Nanobody replacements against a rubrerythrin domain protein

Our target is the rubrerythrin diiron-binding domain-containing protein from a Deltaproteobacteria bacterium.

The target sequence is: MKVGQAIEAAIGYETRVRDLYLEASRKATDDTGRRVLELLAEEEQGHLDFLEDLRKRWTDSAPPEQGVLPPAPKSHLPSAERVRKSVERLKELEVGKPAAERRGEIEILKRVLQAELETSSFYKKTVEQLDEDGRRLFEPFIDIEDGHVAIVQAQLDSLTGLGYWFDVQEFDLEAG

The starting nanobody, numbered sequentially along its chain, is: EVQLVESGGGLVQAGGSLRLSCVASGITYFLVIMAWYRQPPGNERDWVATIKVFSTEYADSVKGRFTVSRDNAKNTLYLQMNSLEPEDTATYYCWDFMKDIWGQGTLVTVSS

Here is the predicted structure of the unmutated complex.
């Protein structure tokens, strides 16, 4: 796989996931859950901005020097490990079960989760296939996408009565 | 189209072990959120275990004896059942939460 091909594919995956997050946010009936989905969509747009800028700069026959490339995206959302630990601490809290009318929200979140897992798998395979310079471009996405997967799983748990919607601000505890 | 096919059921003596398999056919990216249920003879389906992206959960009656796992390279969900009891006798079904589909079931009979 060439880096230019990987950039094009990544744009496709990130576009699909961003669009699904936007659709999910419009269907969300809980304000906290809607805001989380909006933040996820904003992060995917940031990924797209980076990838589109990279596409303009990258030529496989004459790739730009590393010092000229834009900085890798950073996530402002919690890591998969942080989400898992937060869910474990909250298992002892009783949460309400979702009403049957939340089926549309559940179905769109299932589509989001599937798309995020496909995106995560793409990045993991891509990093394995590229040389060192190419791997450095995509490796930062792996932990970010795992974090997104964990967040979407937690939102599905909340809607199916297995968890709760969590406020992203609860994950700023390390900043305090 | 995805279909789920359970296998590995059979007759086993109390205290024995059995491993059930559930193979997903068709195009499946990941087996993501999957569950095992069981239906004892003459009773309704009871939840047994669920596997999620980062966690597993078990019914109290099987906790410590059963282990759910998945192998996405083979599109297969597993249920390892140890220390089997006659009360574990049931038809076991796998369920794909993401696609809301069930397998046909595999019969497990635990004799005294």
């Amino acid at each position: 796989m060439k880096v230019g091909q990987a950039i094009e594919a990544a744009i496709g995956y990130e576009t699909r996931v961003r669009d699904l997050y936007l659709e999910a946010s419009r269907k969300a009936t809980d304000d906290t859950g809607r805001r989380v989905l909006e933040l996820l969509a904003e992060e995917e747009q940031g990924h797209l901005d980076f990838l589109e800028d990279l596409r303009k700069r990258w030529t496989d026959s004459a790739p730009p020097e590393q010092g000229v490339l834009p900085p890798a995206p950073k996530s402002h959302l919690p890591s998969a490990e942080r989400v898992r630990k937060s869910v474990e601490r909250l298992k002892e809290l009783e949460v309400g079960k979702p009403a049957a009318e939340r089926r549309g929200e559940i179905e769109i979140l299932k589509r989001v989760l599937q798309a995020e897992l496909e995106t995560s798998s793409f990045y993991k395979k891509t990093v394995e296939q590229l040389d060192e310079d190419g791997r450095r471009l995509f490796e930062p996405f792996i932990d970010i996408e795992d974090g997104h997967v964990a967040i979407v799983q937690a939102q599905l748990d909340s809607l199916t009565g297995l968890g709760y919607w969590f406020d992203v601000q609860e994950f700023d505890l390390e900043a305090g | 189209e995805v279909q789920l096919v359970e296998s590995g059921g059979g007759l086993v003596q109390a205290g024995g072990s059995l491993r059930l398999s559930c193979v997903a056919s068709g195009i499946t990216y990941f087996l993501v959120i999957m569950a095992w249920y069981r239906q004892p003879p003459g009773n309704e389906r009871d939840w047994v275990a669920t596997i999620k992206v980062f966690s597993t959960e078990y019914a109290d009656s099987v906790k410590g004896r059963f282990t759910v796992s998945r192998d996405n390279a083979k599109n297969t969900l597993y249920l390892q059942m140890n220390s089997l009891e006659p009360e574990d006798t049931a038809t076991y079904y796998c369920w794909d939460f993401m696609k809301d589909i069930w397998g046909q079931g595999t019969l497990v009979t635990v004799s005294s």

Every structure and every effect on binding I describe is computed rather than measured.

We begin with the binder's Tyr29 to Asp, in CDR1. Here the replacement raises predicted binding. Tyrosine lies against the target's Gln114 and Glu118, while aspartate keeps only Gln114. Meanwhile the binder's Phe30 picks up Glu118, and its Glu57 meets the target's Lys91, so the smaller side chain may let other residues settle in. This mutant becomes the running best.

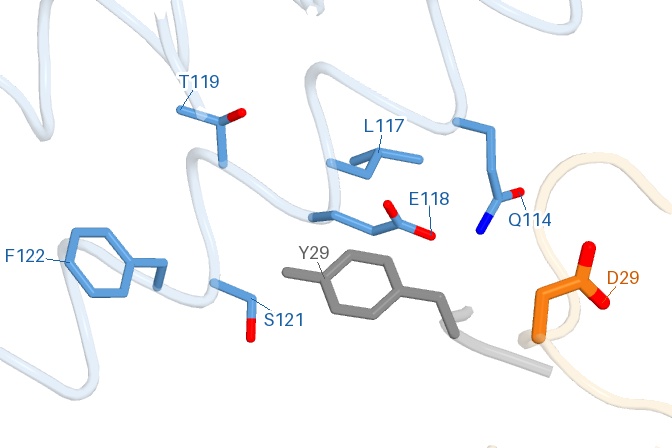
Tyr29 to Asp near the target's Gln114 and Glu118, with the old side chain gray, the new one orange and target residues blue. Dashes in these pictures mark polar contacts in a single prediction; the description keeps to bonds found in a majority of the models.

Carrying Asp29 to His together with Phe54 to Ile in CDR2, the nanobody is predicted to bind far more weakly than the running best. Histidine still touches the target's Gln114. Isoleucine stays on the target's Ala150 but trades Val149 for Arg84 and Gln153. This mutant alone cannot tell us which replacement does the damage.

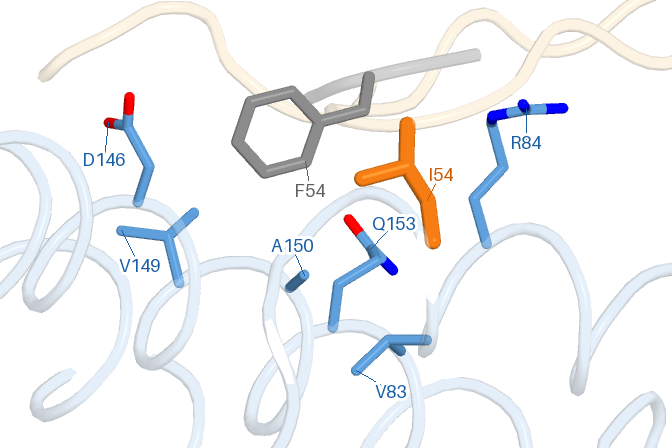
Phe54 to Ile among the target's Arg84, Val149, Ala150 and Gln153.

Now take Phe54 to Ile by itself. My guess, from the prediction, is that it weakens binding. Again the target's Val149 is lost and Ala150 kept, this time with Val87 and Gln153 added. The aromatic ring may cover that hydrophobic patch better. The loss is smaller than with the pair, suggesting that His29 adds a cost of its own. We keep neither mutant.

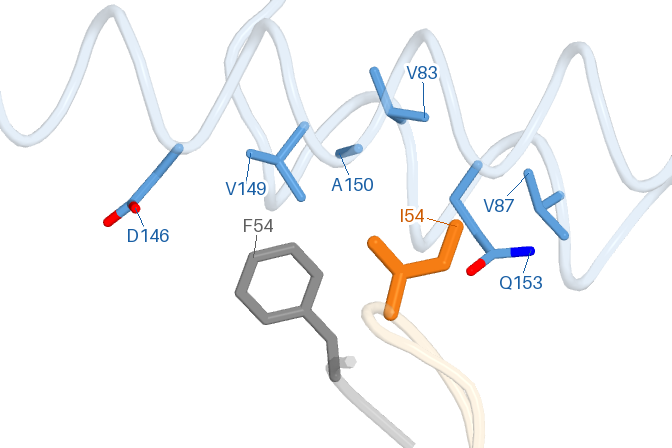
Phe54 to Ile beside the target's Val87, Val149, Ala150 and Gln153.

Applied to the running best, Val32 to Thr in CDR1 disfavors modelled binding. Valine touches the target's Leu113 and Leu117, whereas threonine holds only Leu117. The binder shifts, and its Val53 also leaves Leu113. The side chains are similar in shape, so I suspect that a hydroxyl suits these leucines less well than a methyl does.

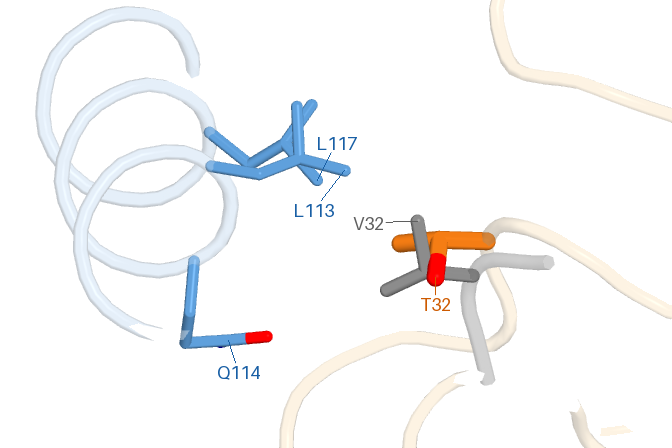
Val32 to Thr with the target's Leu113, Gln114 and Leu117.

Next is Thr50 to Met, in CDR2. Here the replacement keeps computed binding about steady. Threonine has no lasting partner, and the longer methionine reaches the target's Leu162. An added hydrophobic contact need not bring a gain, and Thr50 stays.

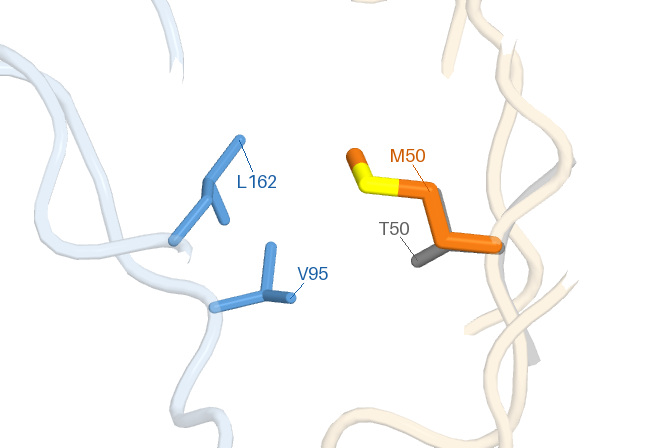
Thr50 to Met near the target's Val95 and Leu162.

Carrying Phe97 to His in CDR3, the binder is expected to be much weaker than the running best. Phenylalanine nestles among the target's Lys110, Leu156, Thr160 and Leu162, with a backbone hydrogen bond to Lys110. The mutant cannot be placed reliably, so I can only infer that a smaller, polar ring suits this largely nonpolar spot poorly.

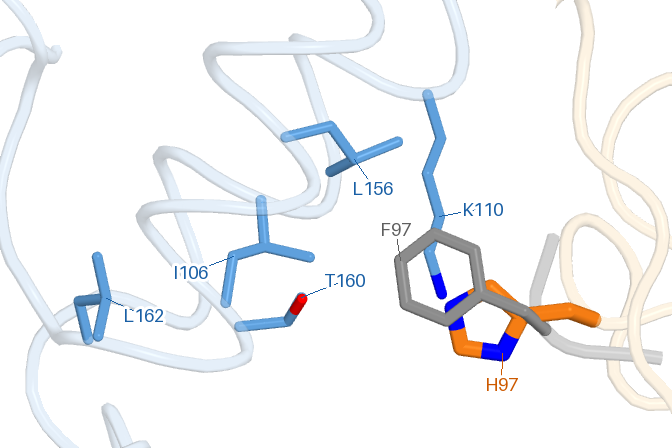
Phe97 to His with the target's Lys110, Leu156, Thr160 and Leu162.

Now we pair Ile33 to Thr in CDR1 with Glu57 to Trp in CDR2. Going by the calculation, my guess is that they greatly weaken binding. Position 33 exchanges packing against the target's Leu113 and Gln153 for a hydrogen bond to Gln153. Tryptophan rests on the target's Val87 and Lys91 but forfeits glutamate's salt bridge to that lysine. The binder moves, and its Val53 loses Leu113. Either replacement could be responsible.

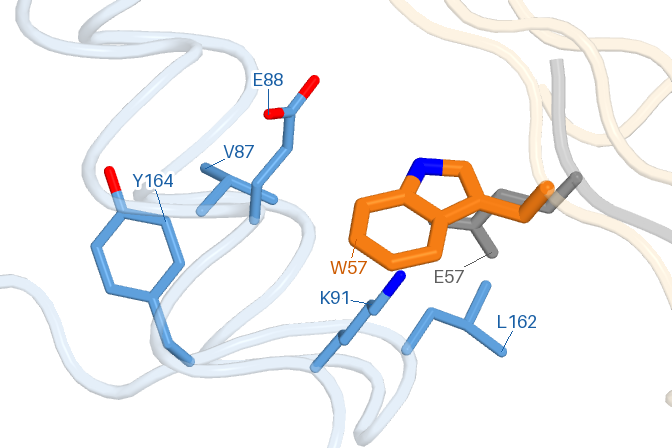
Glu57 to Trp near the target's Val87 and Lys91.

Applied to the running best, Phe97 to Met strongly disfavors predicted binding. No dependable arrangement emerges, so we have no new contacts to read. Methionine is hydrophobic but flexible, which suggests that the site between the target's Lys110 and Leu156 needs phenylalanine's shape as well as its greasiness.

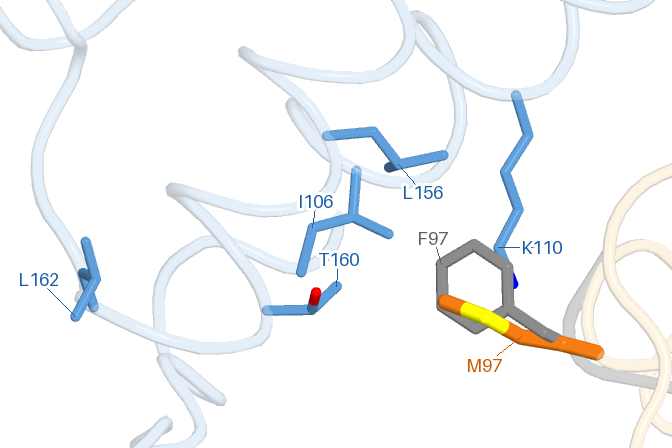
Phe97 to Met amid the target's Lys110, Leu156, Thr160 and Leu162.

Here Phe54 to Tyr leaves modelled binding roughly where it is. The ring keeps the target's Val149 and Ala150, adds Arg84, and hydrogen bonds to the backbone of Asp146. The binder's Glu57, however, stops packing against the target's Lys91. Gains and losses may cancel, and we continue with Phe54.

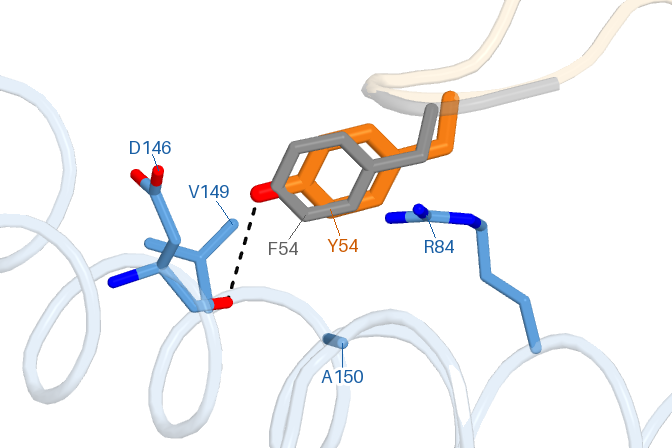
Phe54 to Tyr with the target's Arg84, Asp146, Val149 and Ala150.

Carrying Ile33 to Leu and, in CDR3, Asp100 to Asn, the binder is predicted to be weaker than the running best. Leucine retains the target's Leu113 and Gln153, and position 100 has no regular partner either way. Elsewhere, the binder's Val53 loses the target's Leu113, its Phe97 loses Leu156 and Leu162, and its Asp29 sits near the like-charged Glu118 of the target. Small changes seem to spread across this interface.

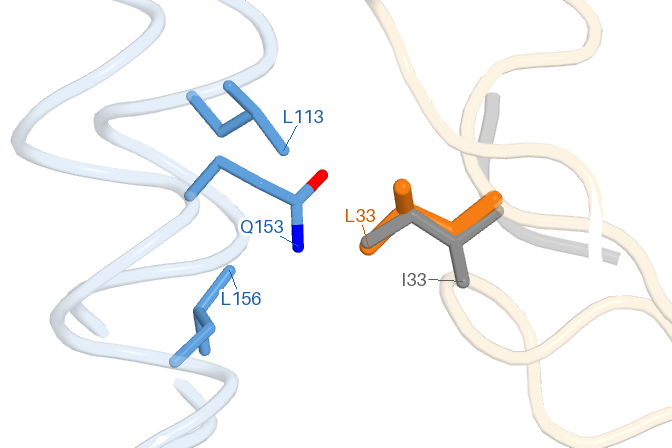
Ile33 to Leu beside the target's Leu113, Gln153 and Leu156.

For Asp29 to Ser with Leu31 to Arg, both in CDR1, my reading of the prediction is that binding weakens sharply. Serine lets go of the target's Gln114. Leu31 has no stable contact, and arginine there brings a positive charge near the target's Lys124. The binder's Phe30 also comes off the target's Leu117 and Glu118, and its Val53 off Leu113. Repulsion and lost packing may both contribute.

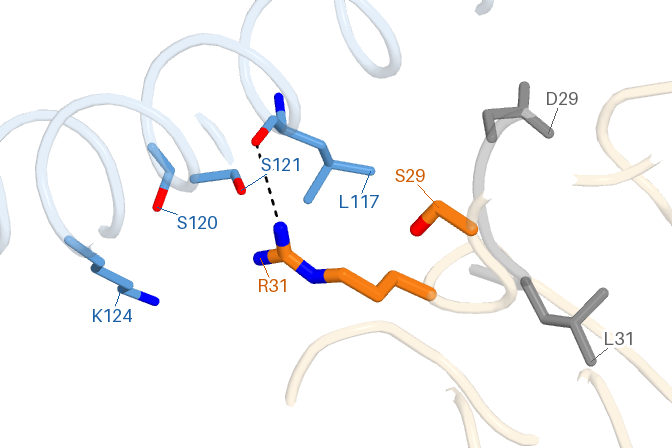
Asp29 to Ser and Leu31 to Arg near the target's Leu117 and Lys124, with the old binder superimposed on the new pose.

Applied to the running best, Phe30 to Tyr in CDR1 and Lys52 to Phe in CDR2 heavily disfavor computed binding. Beforehand, Phe30 touches the target's Leu117 and Glu118, while Lys52 lies along the target's Gln153 and forms a salt bridge with Asp157. The mutant's placement is uncertain. Phenylalanine cannot make that bridge, a plausible cost, though the new hydroxyl at position 30 may matter too.

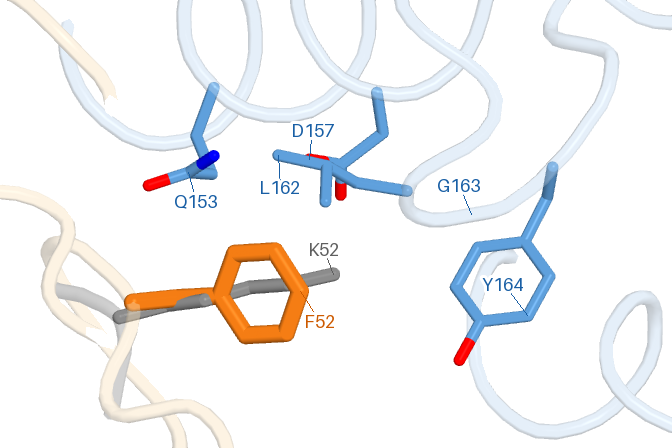
Lys52 to Phe near the target's Gln153 and Asp157, with the mutant overlaid on the earlier pose.

Carrying Val32 to Thr and Lys52 to Tyr, the binder is expected to be far weaker than the running best. Its position on the target is unresolved. Thr32 alone already costs something at the target's leucines, and the deeper fall here suggests that the charge pairing with the target's Asp157 matters as well.

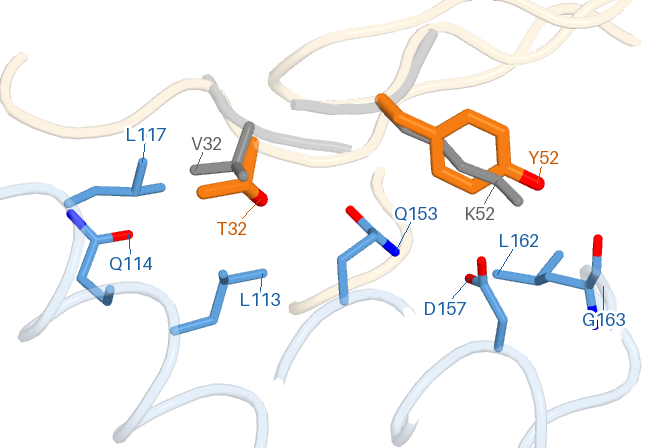
Lys52 to Tyr and Val32 to Thr, overlaid on the earlier pose, with the target's Leu113, Leu117 and Asp157.

In CDR3 we now have Phe97 to Tyr with Met98 to Gln. Here the pair lowers predicted binding steeply. Both original residues make backbone hydrogen bonds to the target's Lys110, and methionine leans on that lysine and on Leu113. Added polarity may spoil this packing, but without a trustworthy structure the contacts cannot settle it.

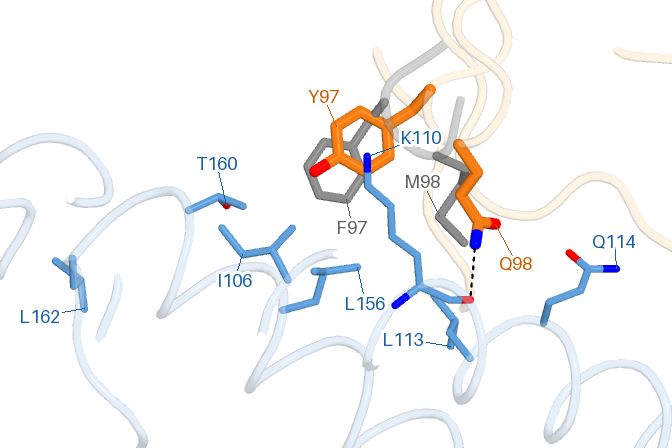
Phe97 to Tyr and Met98 to Gln with the target's Lys110, Leu113 and Leu156.

Next, Phe54 to Ile comes with its CDR2 neighbor, Ser55 to Asn. My guess, following the calculation, is that they strengthen binding. Isoleucine leaves the target's Val149, touches Arg84, Ala150 and Gln153, and makes a backbone hydrogen bond to Gln153. Asparagine also bonds to Gln153, where serine has no consistent contact. The binder shifts, its Ile33 releasing Gln153 and its Phe97 releasing the target's Leu162. Since Ile54 alone loses ground, Asn55 seems to tip the balance, perhaps through these hydrogen bonds. Both replacements enter the running best.

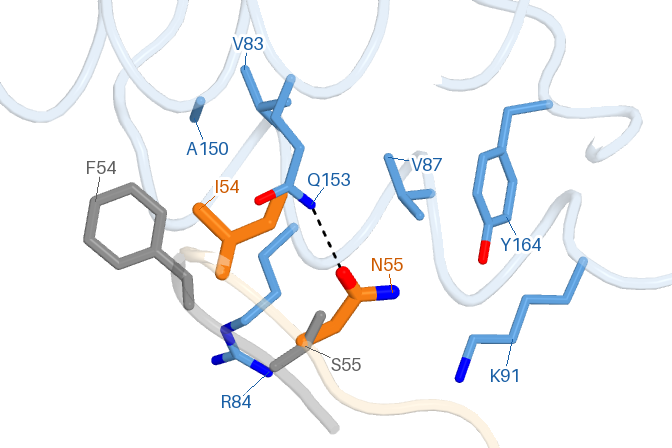
Phe54 to Ile and Ser55 to Asn with the target's Arg84, Ala150 and Gln153.

Applied to this running best, Ile33 to Leu disfavors modelled binding. Leucine keeps the target's Leu113 and adds Gln153, but the binder repositions: its Phe30 gains the target's Ser121 while its Phe97 loses Leu156. Isoleucine's branching may better support the neighboring packing, so Ile33 stays.

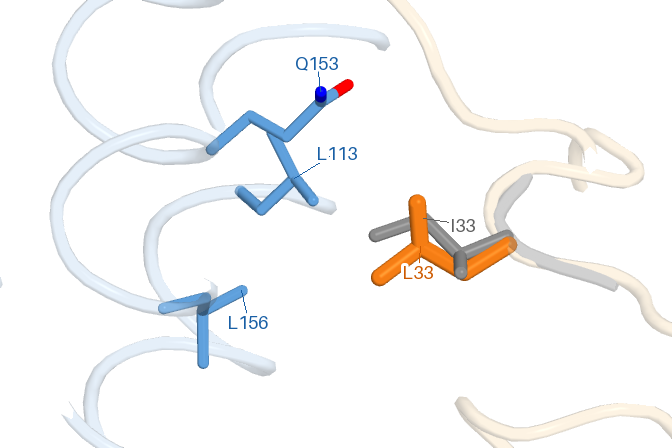
Ile33 to Leu among the target's Leu113, Gln153 and Leu156.

Now consider Phe30 to Gly with Glu57 to Val. Here the pair raises computed binding. Glycine gives up the target's Leu117 and Glu118, and position 57 moves from the target's Lys91 to Glu92. The binder's framework joins in, with Tyr37 hydrogen bonding to the target's Glu94 and Trp47 resting on its Leu93. Shedding a bulky ring and a negative charge may ease the approach to this acidic loop, though I cannot separate their effects. This mutant becomes the running best.

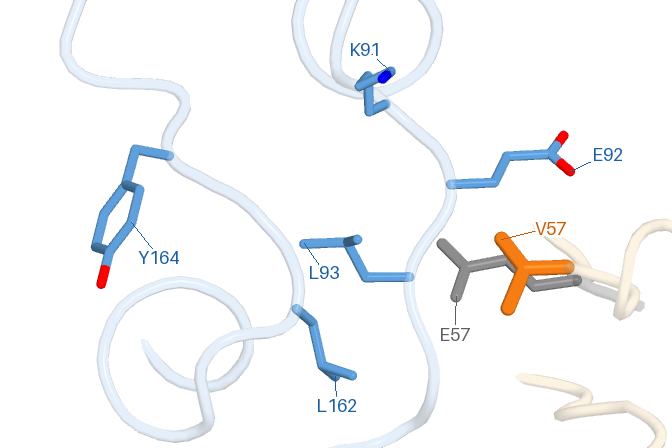
Glu57 to Val beside the target's Lys91, Glu92 and Leu93.

Carrying Ile54 to Leu and Met98 to Glu, the binder is predicted to be much weaker than the running best. It sits differently on the target. Position 54 leaves the target's Arg84 and Ala150 for Val87, Ala154 and Asp157, and its backbone hydrogen bond moves from Gln153 to Asp157. Glutamate gains a salt bridge with the target's Lys110 but loses methionine's contact with Leu113. The new bridge apparently cannot repay the disruption.

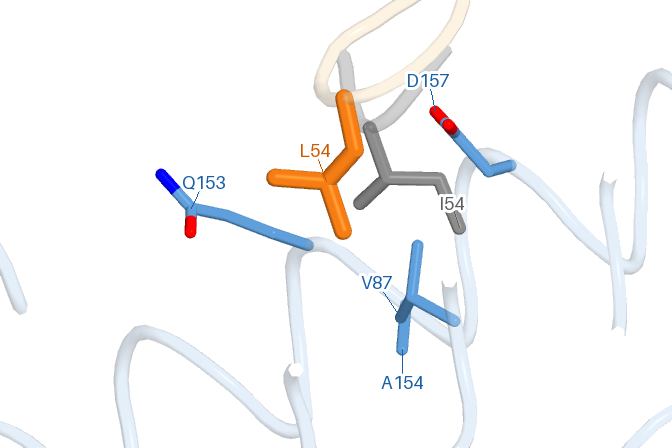
Ile54 to Leu near the target's Val87, Gln153, Ala154 and Asp157, with the old binder superimposed on the new pose.

The best design overall therefore carries Tyr29 to Asp, Phe30 to Gly, Phe54 to Ile, Ser55 to Asn and Glu57 to Val. It is predicted to bind far better than the starting nanobody, with a confidently modelled interface.

Its sequence is: EVQLVESGGGLVQAGGSLRLSCVASGITDGLVIMAWYRQPPGNERDWVATIKVINTVYADSVKGRFTVSRDNAKNTLYLQMNSLEPEDTATYYCWDFMKDIWGQGTLVTVSS

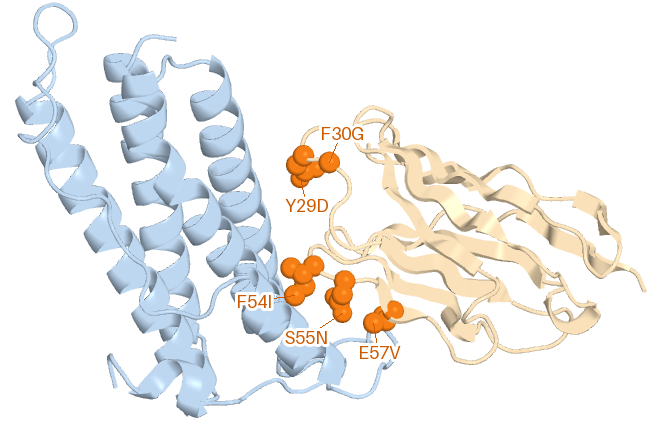
The whole final complex, with the target pale blue, the binder pale orange and side chains that differ from the start as orange spheres.

So what does this target want? The predictions favor a hydrophobic center, with the binder's Val32, Ile33, Val53 and Met98 gathered on the target's Leu113, and its Phe97 against the target's Lys110, Leu156 and Thr160. Beside that, they favor a positive Lys52 facing the target's Asp157, and Ile54 together with Asn55, hydrogen bonding to the target's Gln153. Without Asn55, an aromatic ring does better than isoleucine at 54. At the edges they favor Asp29 and the combination of Gly30 and Val57, with the framework meeting the target's loop from Glu92 to Val95.

They argue against polar replacements in the hydrophobic center, against even leucine at 33 or methionine at 97, and, on the evidence of paired replacements only, against aromatics at 52 or arginine at 31. A new contact seems worth little if the packing around the target's Leu113 and Leu156 has to pay for it.